The target is a DUF5946 family protein from Actinomycetes.

Target sequence: MSECADCHAVGRFGSCEDLFHVLLALDHQRLAPWGPHHGVNVACYYLQHPSTAPKNTDDGQWAMIEAYGTGGLEAVNQIQSRRVAENRHGLFKPHDAMPAPARIHPPSFTIEDLSVDGSFPAEGYERRMNRWVSSVISERLGPV

Starting binder sequence: QIEIDEEELKDFVRYLLGDEYYNLLFNRDDDDDDDDEEVEELLEELLEHARRTMQKFLEVMARR

Modelled complex:
Amino acid sequence: MSECADCHAVGRFGSCEDLFHVLLALDHQRLAPWGPHHGVNVACYYLQHPSTAPKNTDDGQWAMIEAYGTGGLEAVNQIQSRRVAENRHGLFKPHDAMPAPARIHPPSFTIEDLSVDGSFPAEGYERRMNRWVSSVISERLGPV
Amino acid sequence: QIEIDEEELKDFVRYLLGDEYYNLLFNRDDDDDDDDEEVEELLEELLEHARRTMQKFLEVMARR
């Protein structure tokens, strides 16, 4: 098993894709702490895995990360509602979206780190999410 | 390979990507008459990505 080409996780507990689907299964159950972080989980994962992310979604995912860093889950919910209104009027176009900054540094925290041992334990999850978000930010804006 | 019907895919898109992309893919206004060919291609690629992701998600759920 070789390391992830995008985030360089070594794959001790499965590929990054395997881990992502496990995380999705956990947050699908709507149980804390996983469920409330669903949108941030998705944003962090796709921003660290550009080769598998859907095209032209990273600007939106980056805005999610910025909102989370500024005002937590409440800020994420507010920005999500505004974007839906804008898209209904045809205001969102891929060519007009503000670009996410380019990735210029390696990740310091990955989905494998979040998982601890592949199981994503509830204890300490919020602190690990904050570290994951910090890694995503530093990959594009520089070390903090 | 698990079969996925369109209503299940719509629900999964809403779950995975949120209301923003769900509405973009499935609830576009009629007066969005500037449907660029490039935008349509991006929406189809997004839907194809979601379908593949849902397939793997269901495989994980079935193993539990």

Nothing here was measured in a lab: every structure and every outcome is a computed prediction.

## Trial 1: positions 16 and 56

The binder changes from L to S at position 16, in helix 1, and K to Y at position 56, in helix 4. The parent, meaning the best design so far, is the starting sequence, which has no reliable placement on the target. As a result of these edits, predicted affinity decreases. The variant is also unplaced, so contacts offer no explanation.

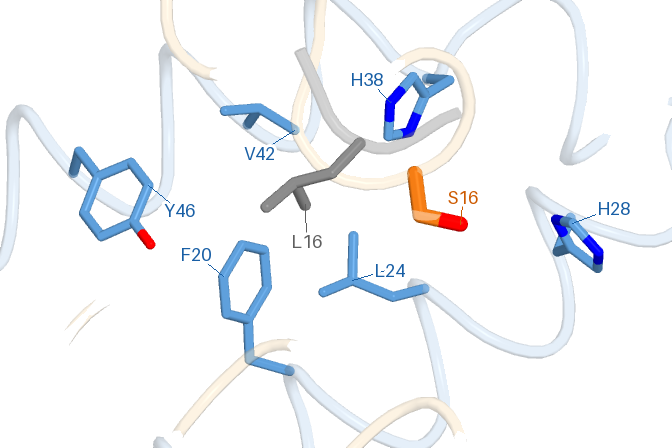
Binder L to S at position 16 near target F20, L24 and Y46, with the old side chain gray, the new one orange and target residues blue. Each close-up shows one of several predicted models, with close polar atoms joined by dashes; the text counts only contacts that most of the models share.

## Trial 2: positions 17 and 56

The edits are L to E at position 17, in helix 1, and K to R at position 56, neither with known contacts. Together they disfavor predicted binding. The first puts a charge in place of a hydrophobic side chain and the second is conservative, but without a dependable pose neither can be blamed.

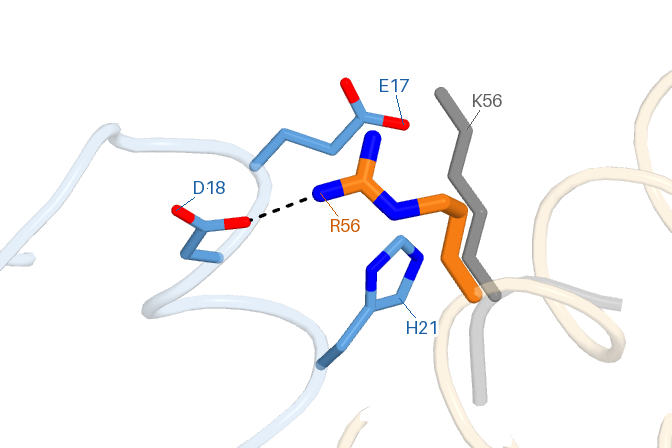
Binder K to R at position 56, with target E17, D18 and H21.

## Trial 3: positions 53 and 56

Helix 4 of the still unplaced parent takes T to W at position 53 and K to N at position 56. Predicted affinity after these edits is reduced, and the pose remains uncertain. Every variant replacing binder K56 has fared worse, though always with a second edit present.

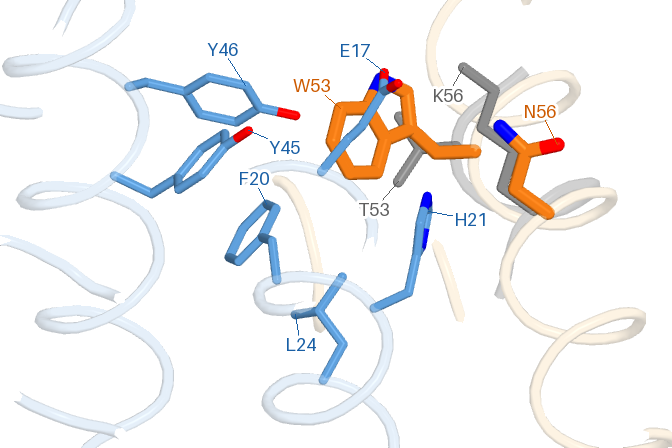
Binder T to W at position 53 and K to N at position 56, with target E17, H21 and Y46.

## Trial 4: positions 21 and 57

Y to F at position 21, in helix 2, accompanies F to I at position 57, in helix 4. Neither old residue has trustworthy contacts. The pair spares predicted affinity, leaving it about where it was. No clear binding mode emerges, and the starting sequence remains the parent.

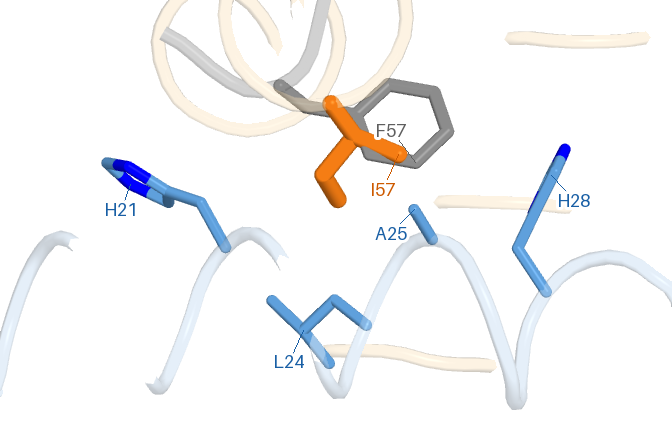
Binder F to I at position 57, with target H21, L24, A25 and H28.

## Trial 5: position 15

Y to F at position 15 removes a hydroxyl from helix 1, where the tyrosine has no established contacts. The edit renders the binder far more potent in the prediction, and this design becomes the parent.

A convincing pose now appears. Binder F15 packs against target L24, D27, H28 and H38, with a backbone hydrogen bond to H38. The site probably suits a nonpolar ring, and may have no room or bonding partner for the hydroxyl.

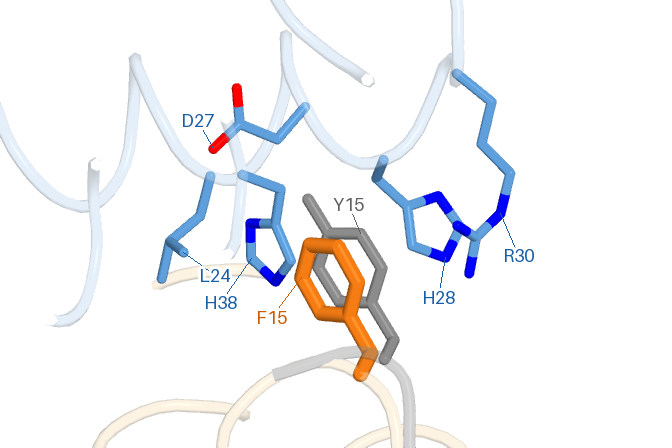
Binder Y to F at position 15, with target L24, D27, H28 and H38.

## Trial 6: position 15

F to Q at position 15 puts a polar amide in place of the ring lying against target L24, D27, H28 and H38. As a result, predicted affinity drops sharply. The binder loses its defined pose, probably because glutamine cannot supply the same broad nonpolar surface.

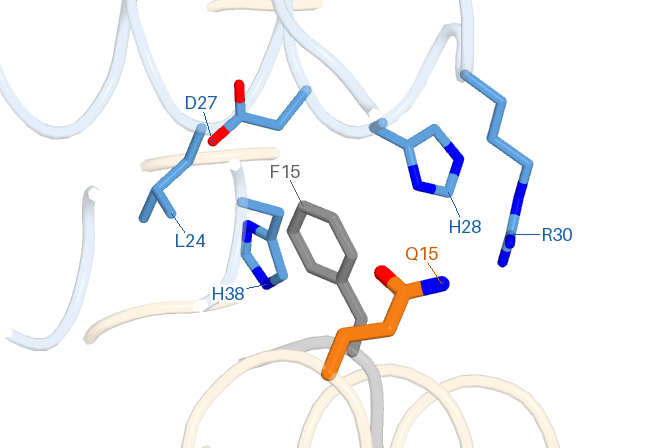
Binder F to Q at position 15, with target L24, D27, H28 and H38.

## Trial 7: position 15

F to R at position 15 offers a positive charge to the same target patch, which includes the acidic D27. This edit within the binding region strongly disfavors predicted binding. Again the pose dissolves. Any attraction to target D27 apparently cannot repay the loss of ring packing.

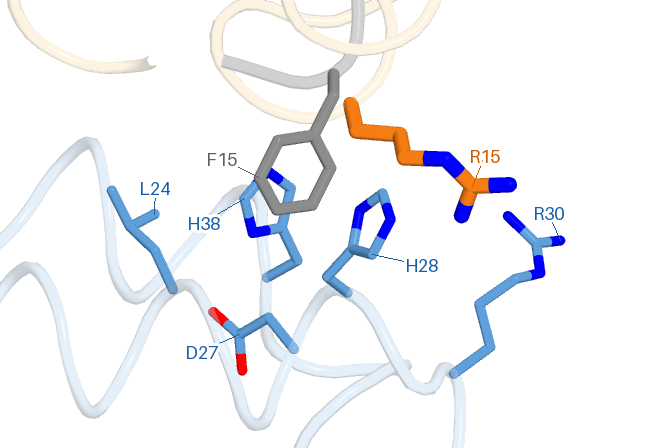
Binder F to R at position 15, with target L24, D27, H28 and H38.

## Trial 8: position 42

The edit is L to N at position 42, in helix 4, where the leucine rests against target K55. Predicted affinity afterward is essentially unchanged, and the parent stays. Binder N42 hydrogen bonds to target N56, so one modest contact seems to substitute for another.

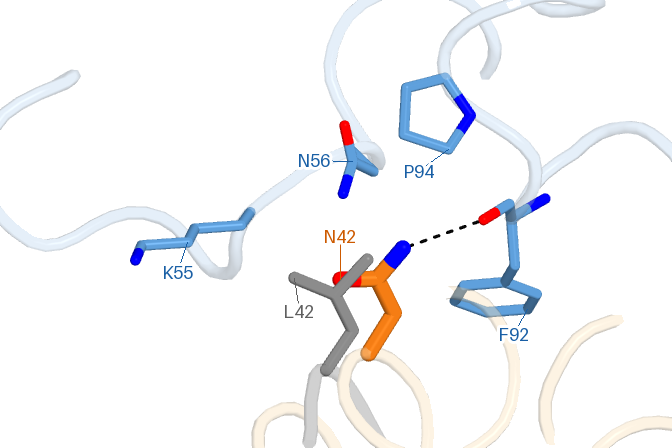
Binder L to N at position 42, with target K55, N56, F92 and P94.

## Trial 9: positions 42 and 53

L to W at position 42 comes with T to N at position 53. In the parent, the leucine packs against target K55 and the threonine only grazes target H21 and L24. The pair boosts predicted affinity, and both edits carry forward in the new parent.

Binder W42 spreads across the target's loop residues K55, N56 and F92 as well as P94, and hydrogen bonds to the K55 backbone. Binder N53 hydrogen bonds to target H21. The broad indole and the amide are both plausible contributors, but neither is tested alone.

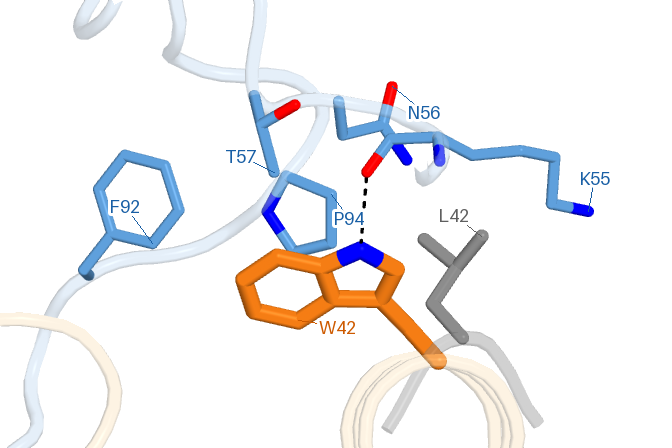
Binder L to W at position 42, with target K55, N56, F92 and P94.

## Trial 10: positions 29 and 52

The edits are D to E at position 29, a loop residue brushing target H89, and R to K at position 52, in helix 4, which has no lasting contact. They leave the binder about equally potent in the prediction. Binder E29 skims target R88 and H89, K52 stays unengaged, and binder E38 gains a hydrogen bond to target H95. Charge-preserving swaps at the margins probably alter too little to matter.

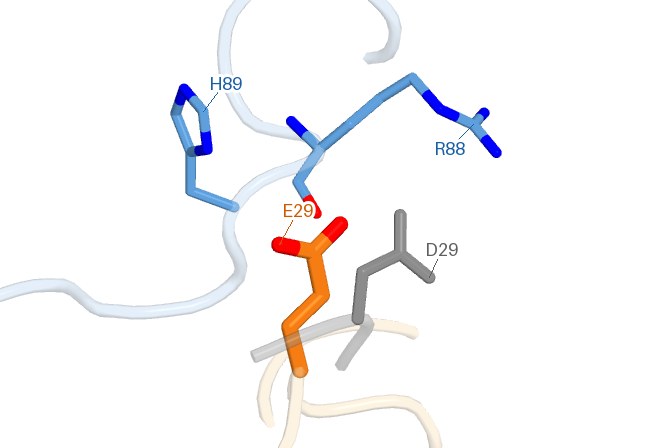
Binder D to E at position 29, with target R88 and H89.

## Trial 11: positions 17 and 24

L to I at position 17 joins L to Y at position 24, in helix 2. Binder L17 lightly touches target Y46 and P54, and binder L24 packs against target F92. As a result of the edits, predicted affinity decreases.

Binder I17 only brushes target P54, Y24 moves onto target P94, and W42 loses target F92. Binder L16 picks up target Y46, and binder E20 gains target F92 and a backbone hydrogen bond to N87. The larger tyrosine may disturb the packing around W42, though the isoleucine could also be responsible.

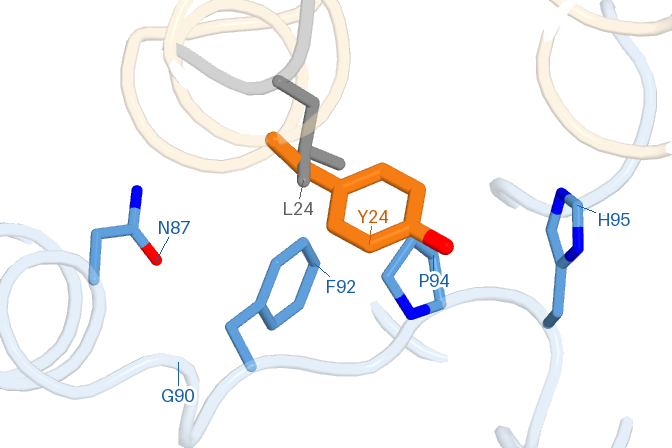
Binder L to Y at position 24, with target N87, F92 and P94.

## Trial 12: position 6

E to D at position 6 shortens an acidic side chain in helix 1 that makes no steady contact with the target. Its influence on predicted binding is roughly neutral. Binder D6 is equally unengaged, consistent with a position outside the interface.

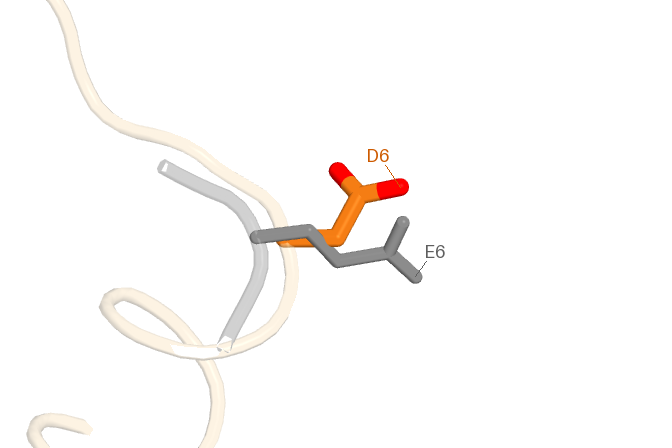
Binder E to D at position 6, with no target residue near enough to draw.

## Trial 13: position 61

The edit is M to Y at position 61, late in helix 4, where the methionine lies against target A25. Predicted affinity afterward is reduced. Binder Y61 packs against the same residue, so the contacts do not explain the loss. A flexible chain may simply fit there better than a rigid ring.

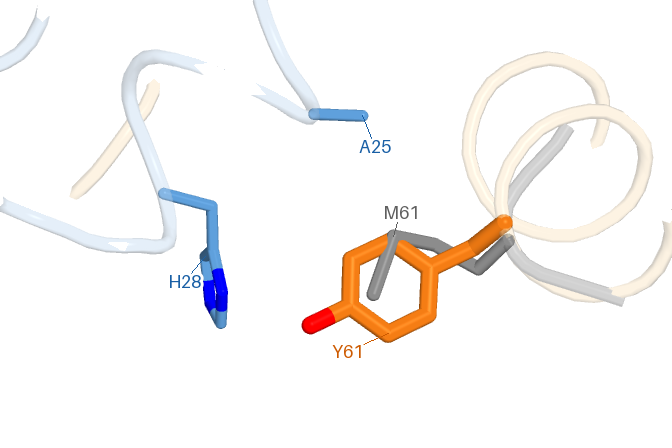
Binder M to Y at position 61, with target A25 and H28.

## Trial 14: positions 52 and 64

R to H at position 52 is paired with R to H at position 64, the binder's last residue. Binder R52 has no lasting contact, while R64 skims target V22, A25, L26 and Q29. The pair largely spares predicted affinity. Binder H52 hydrogen bonds to target E17 and H64 disengages, changes that may be minor or may cancel.

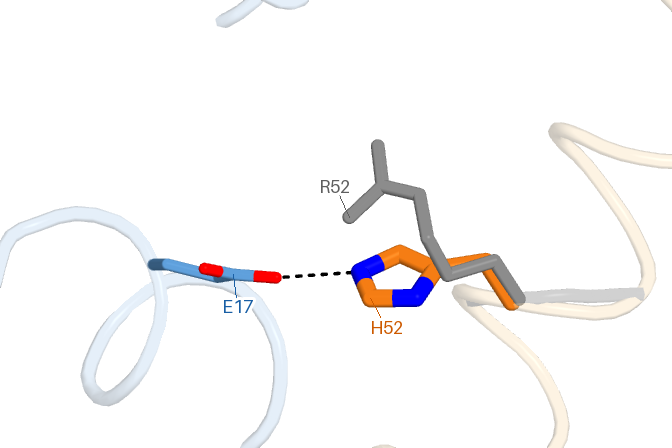
Binder R to H at position 52, with target E17.

## Trial 15: positions 52 and 64

The same arginines, one unengaged and one grazing the target, now change from R to Y at position 52 and R to K at position 64. The binder is predicted to be neither much more nor much less potent. Binder Y52 both packs against and hydrogen bonds to target E17, while K64 makes no steady contact. Reaching target E17 from here again brings no net benefit, perhaps because an exposed bond competes with water.

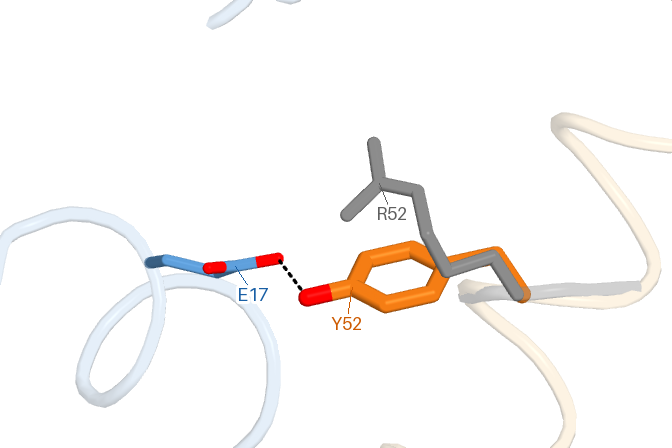
Binder R to Y at position 52, with target E17.

## Trial 16: positions 15 and 33

The edits are F to M at position 15, against target L24, D27, H28 and H38, and D to K at position 33, an unengaged residue in helix 3. As a result, predicted affinity falls steeply.

Binder M15 keeps the ring's contacts except target D27, K33 stays unengaged, and N53 gains a backbone hydrogen bond to target H21. Given the other results at position 15, the missing ring is the likelier cause, although the charge reversal is not ruled out.

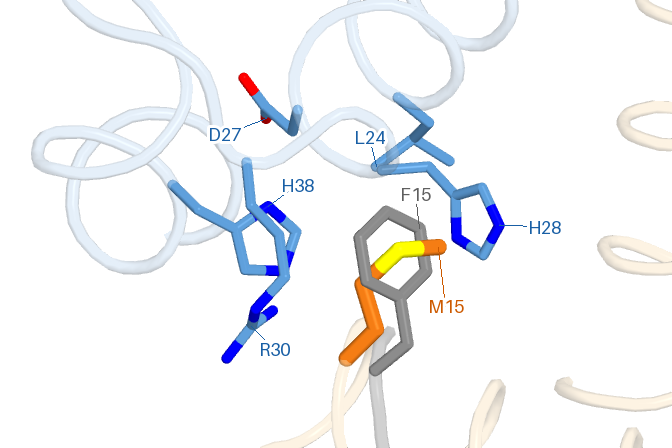
Binder F to M at position 15, with target L24, D27, H28 and H38.

## Trial 17: positions 20 and 33

E to Y at position 20, in helix 2, comes with D to S at the unengaged position 33. Binder E20 packs against target R83 and N87, forming a salt bridge with the first and a hydrogen bond with the second. The edits have a roughly neutral influence on predicted binding. Binder Y20 keeps the packing without either polar bond, and S33 makes no steady contact. Either those bonds contribute little or the ring's surface compensates.

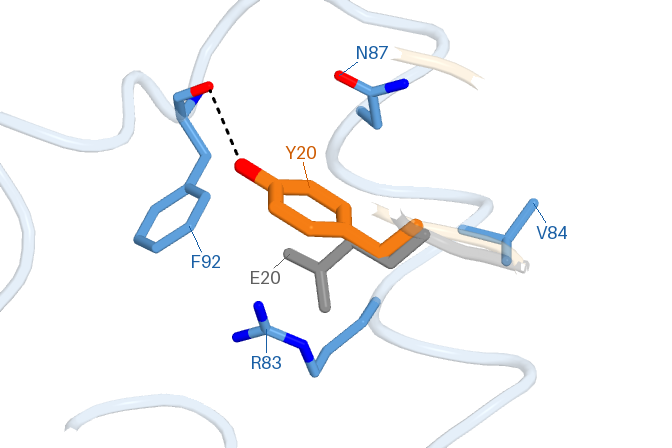
Binder E to Y at position 20, with target R83, V84, N87 and F92.

## Trial 18: positions 30 and 45

The edits are D to S at position 30, a loop residue grazing target H89, and E to W at position 45, where helix 4 forms a salt bridge with target K55. Predicted affinity afterward is reduced. Binder S30 loses its light contact and W45 merely brushes the lysine. The broken charge pair is the more plausible cause, though it is not isolated.

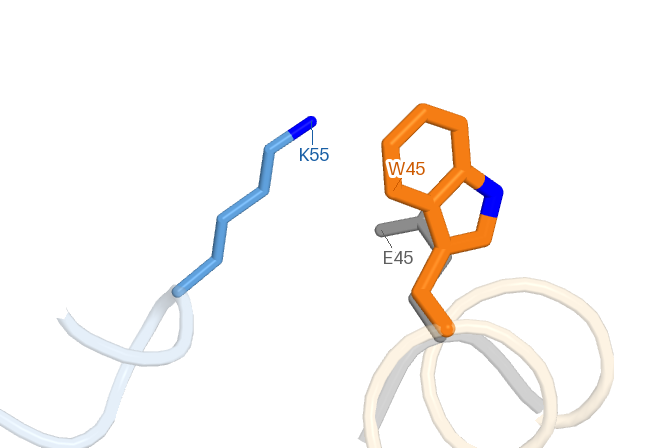
Binder E to W at position 45, with target K55.

## Trial 19: positions 16 and 53

L to I at position 16 accompanies N to V at position 53. Binder L16 packs against target F20 and L24, and N53 hydrogen bonds to target H21. The pair severely compromises predicted affinity.

Binder I16 keeps both partners, and V53 has a backbone hydrogen bond to target H21. Farther away, binder E45 loses its salt bridge to target K55 and binder V60 leaves target V22. Both new residues are beta-branched and less suited to helices than leucine, so they may shift the packing, but their effects cannot be separated.

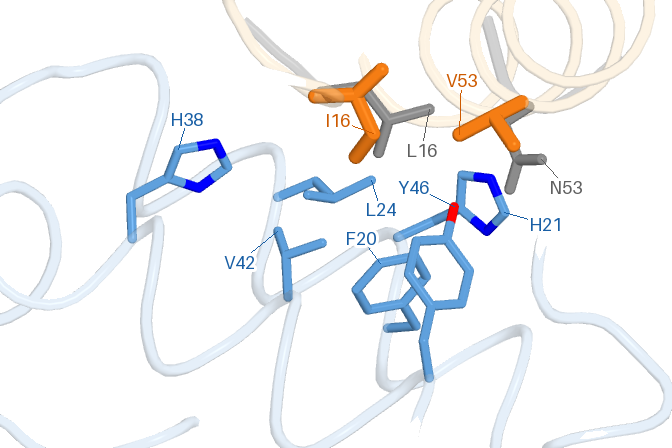
Binder L to I at position 16 and N to V at position 53, with target F20, H21 and L24.

## The best design and what the target favors

The best design comes from trial 9 and is predicted to bind far better than the start, with a well-defined interface. It carries Y to F at position 15, L to W at position 42 and T to N at position 53.

Final binder sequence: QIEIDEEELKDFVRFLLGDEYYNLLFNRDDDDDDDDEEVEEWLEELLEHARRNMQKFLEVMARR

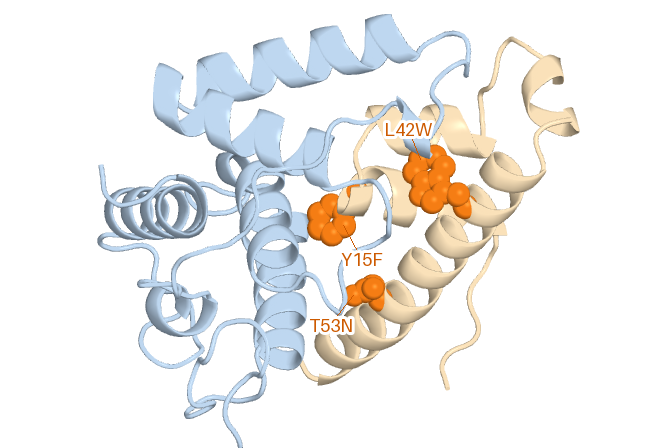
The final complex, with the target pale blue, the binder pale orange and side chains that differ from the start as orange spheres.

Above all, the predictions favor phenylalanine at binder position 15, against target L24, D27, H28 and H38. Designs with Y, Q, R or M there fare far worse. They also favor W42 across target K55, N56, F92 and P94, together with the amide of N53 at target H21.

On evidence from paired edits, they favor keeping leucines at binder positions 16 and 24, against target F20 and F92 respectively, and an acid at position 45 for target K55. Helix 4 supplies much of the remaining modelled interface: V39 on target K93 and P94, L46 and H49 on target P54, K56 paired with target E17, and F57, V60 and M61 along the target stretch from H21 to H28.

Binder positions 6, 20, 29, 52 and 64 tolerate the changes tried, without predicted gain. The predictions argue against losing the plain ring at position 15, placing tyrosine at 61 and, less certainly, using bulky aromatics at 24 or 45 or beta-branched residues at 16 and 53.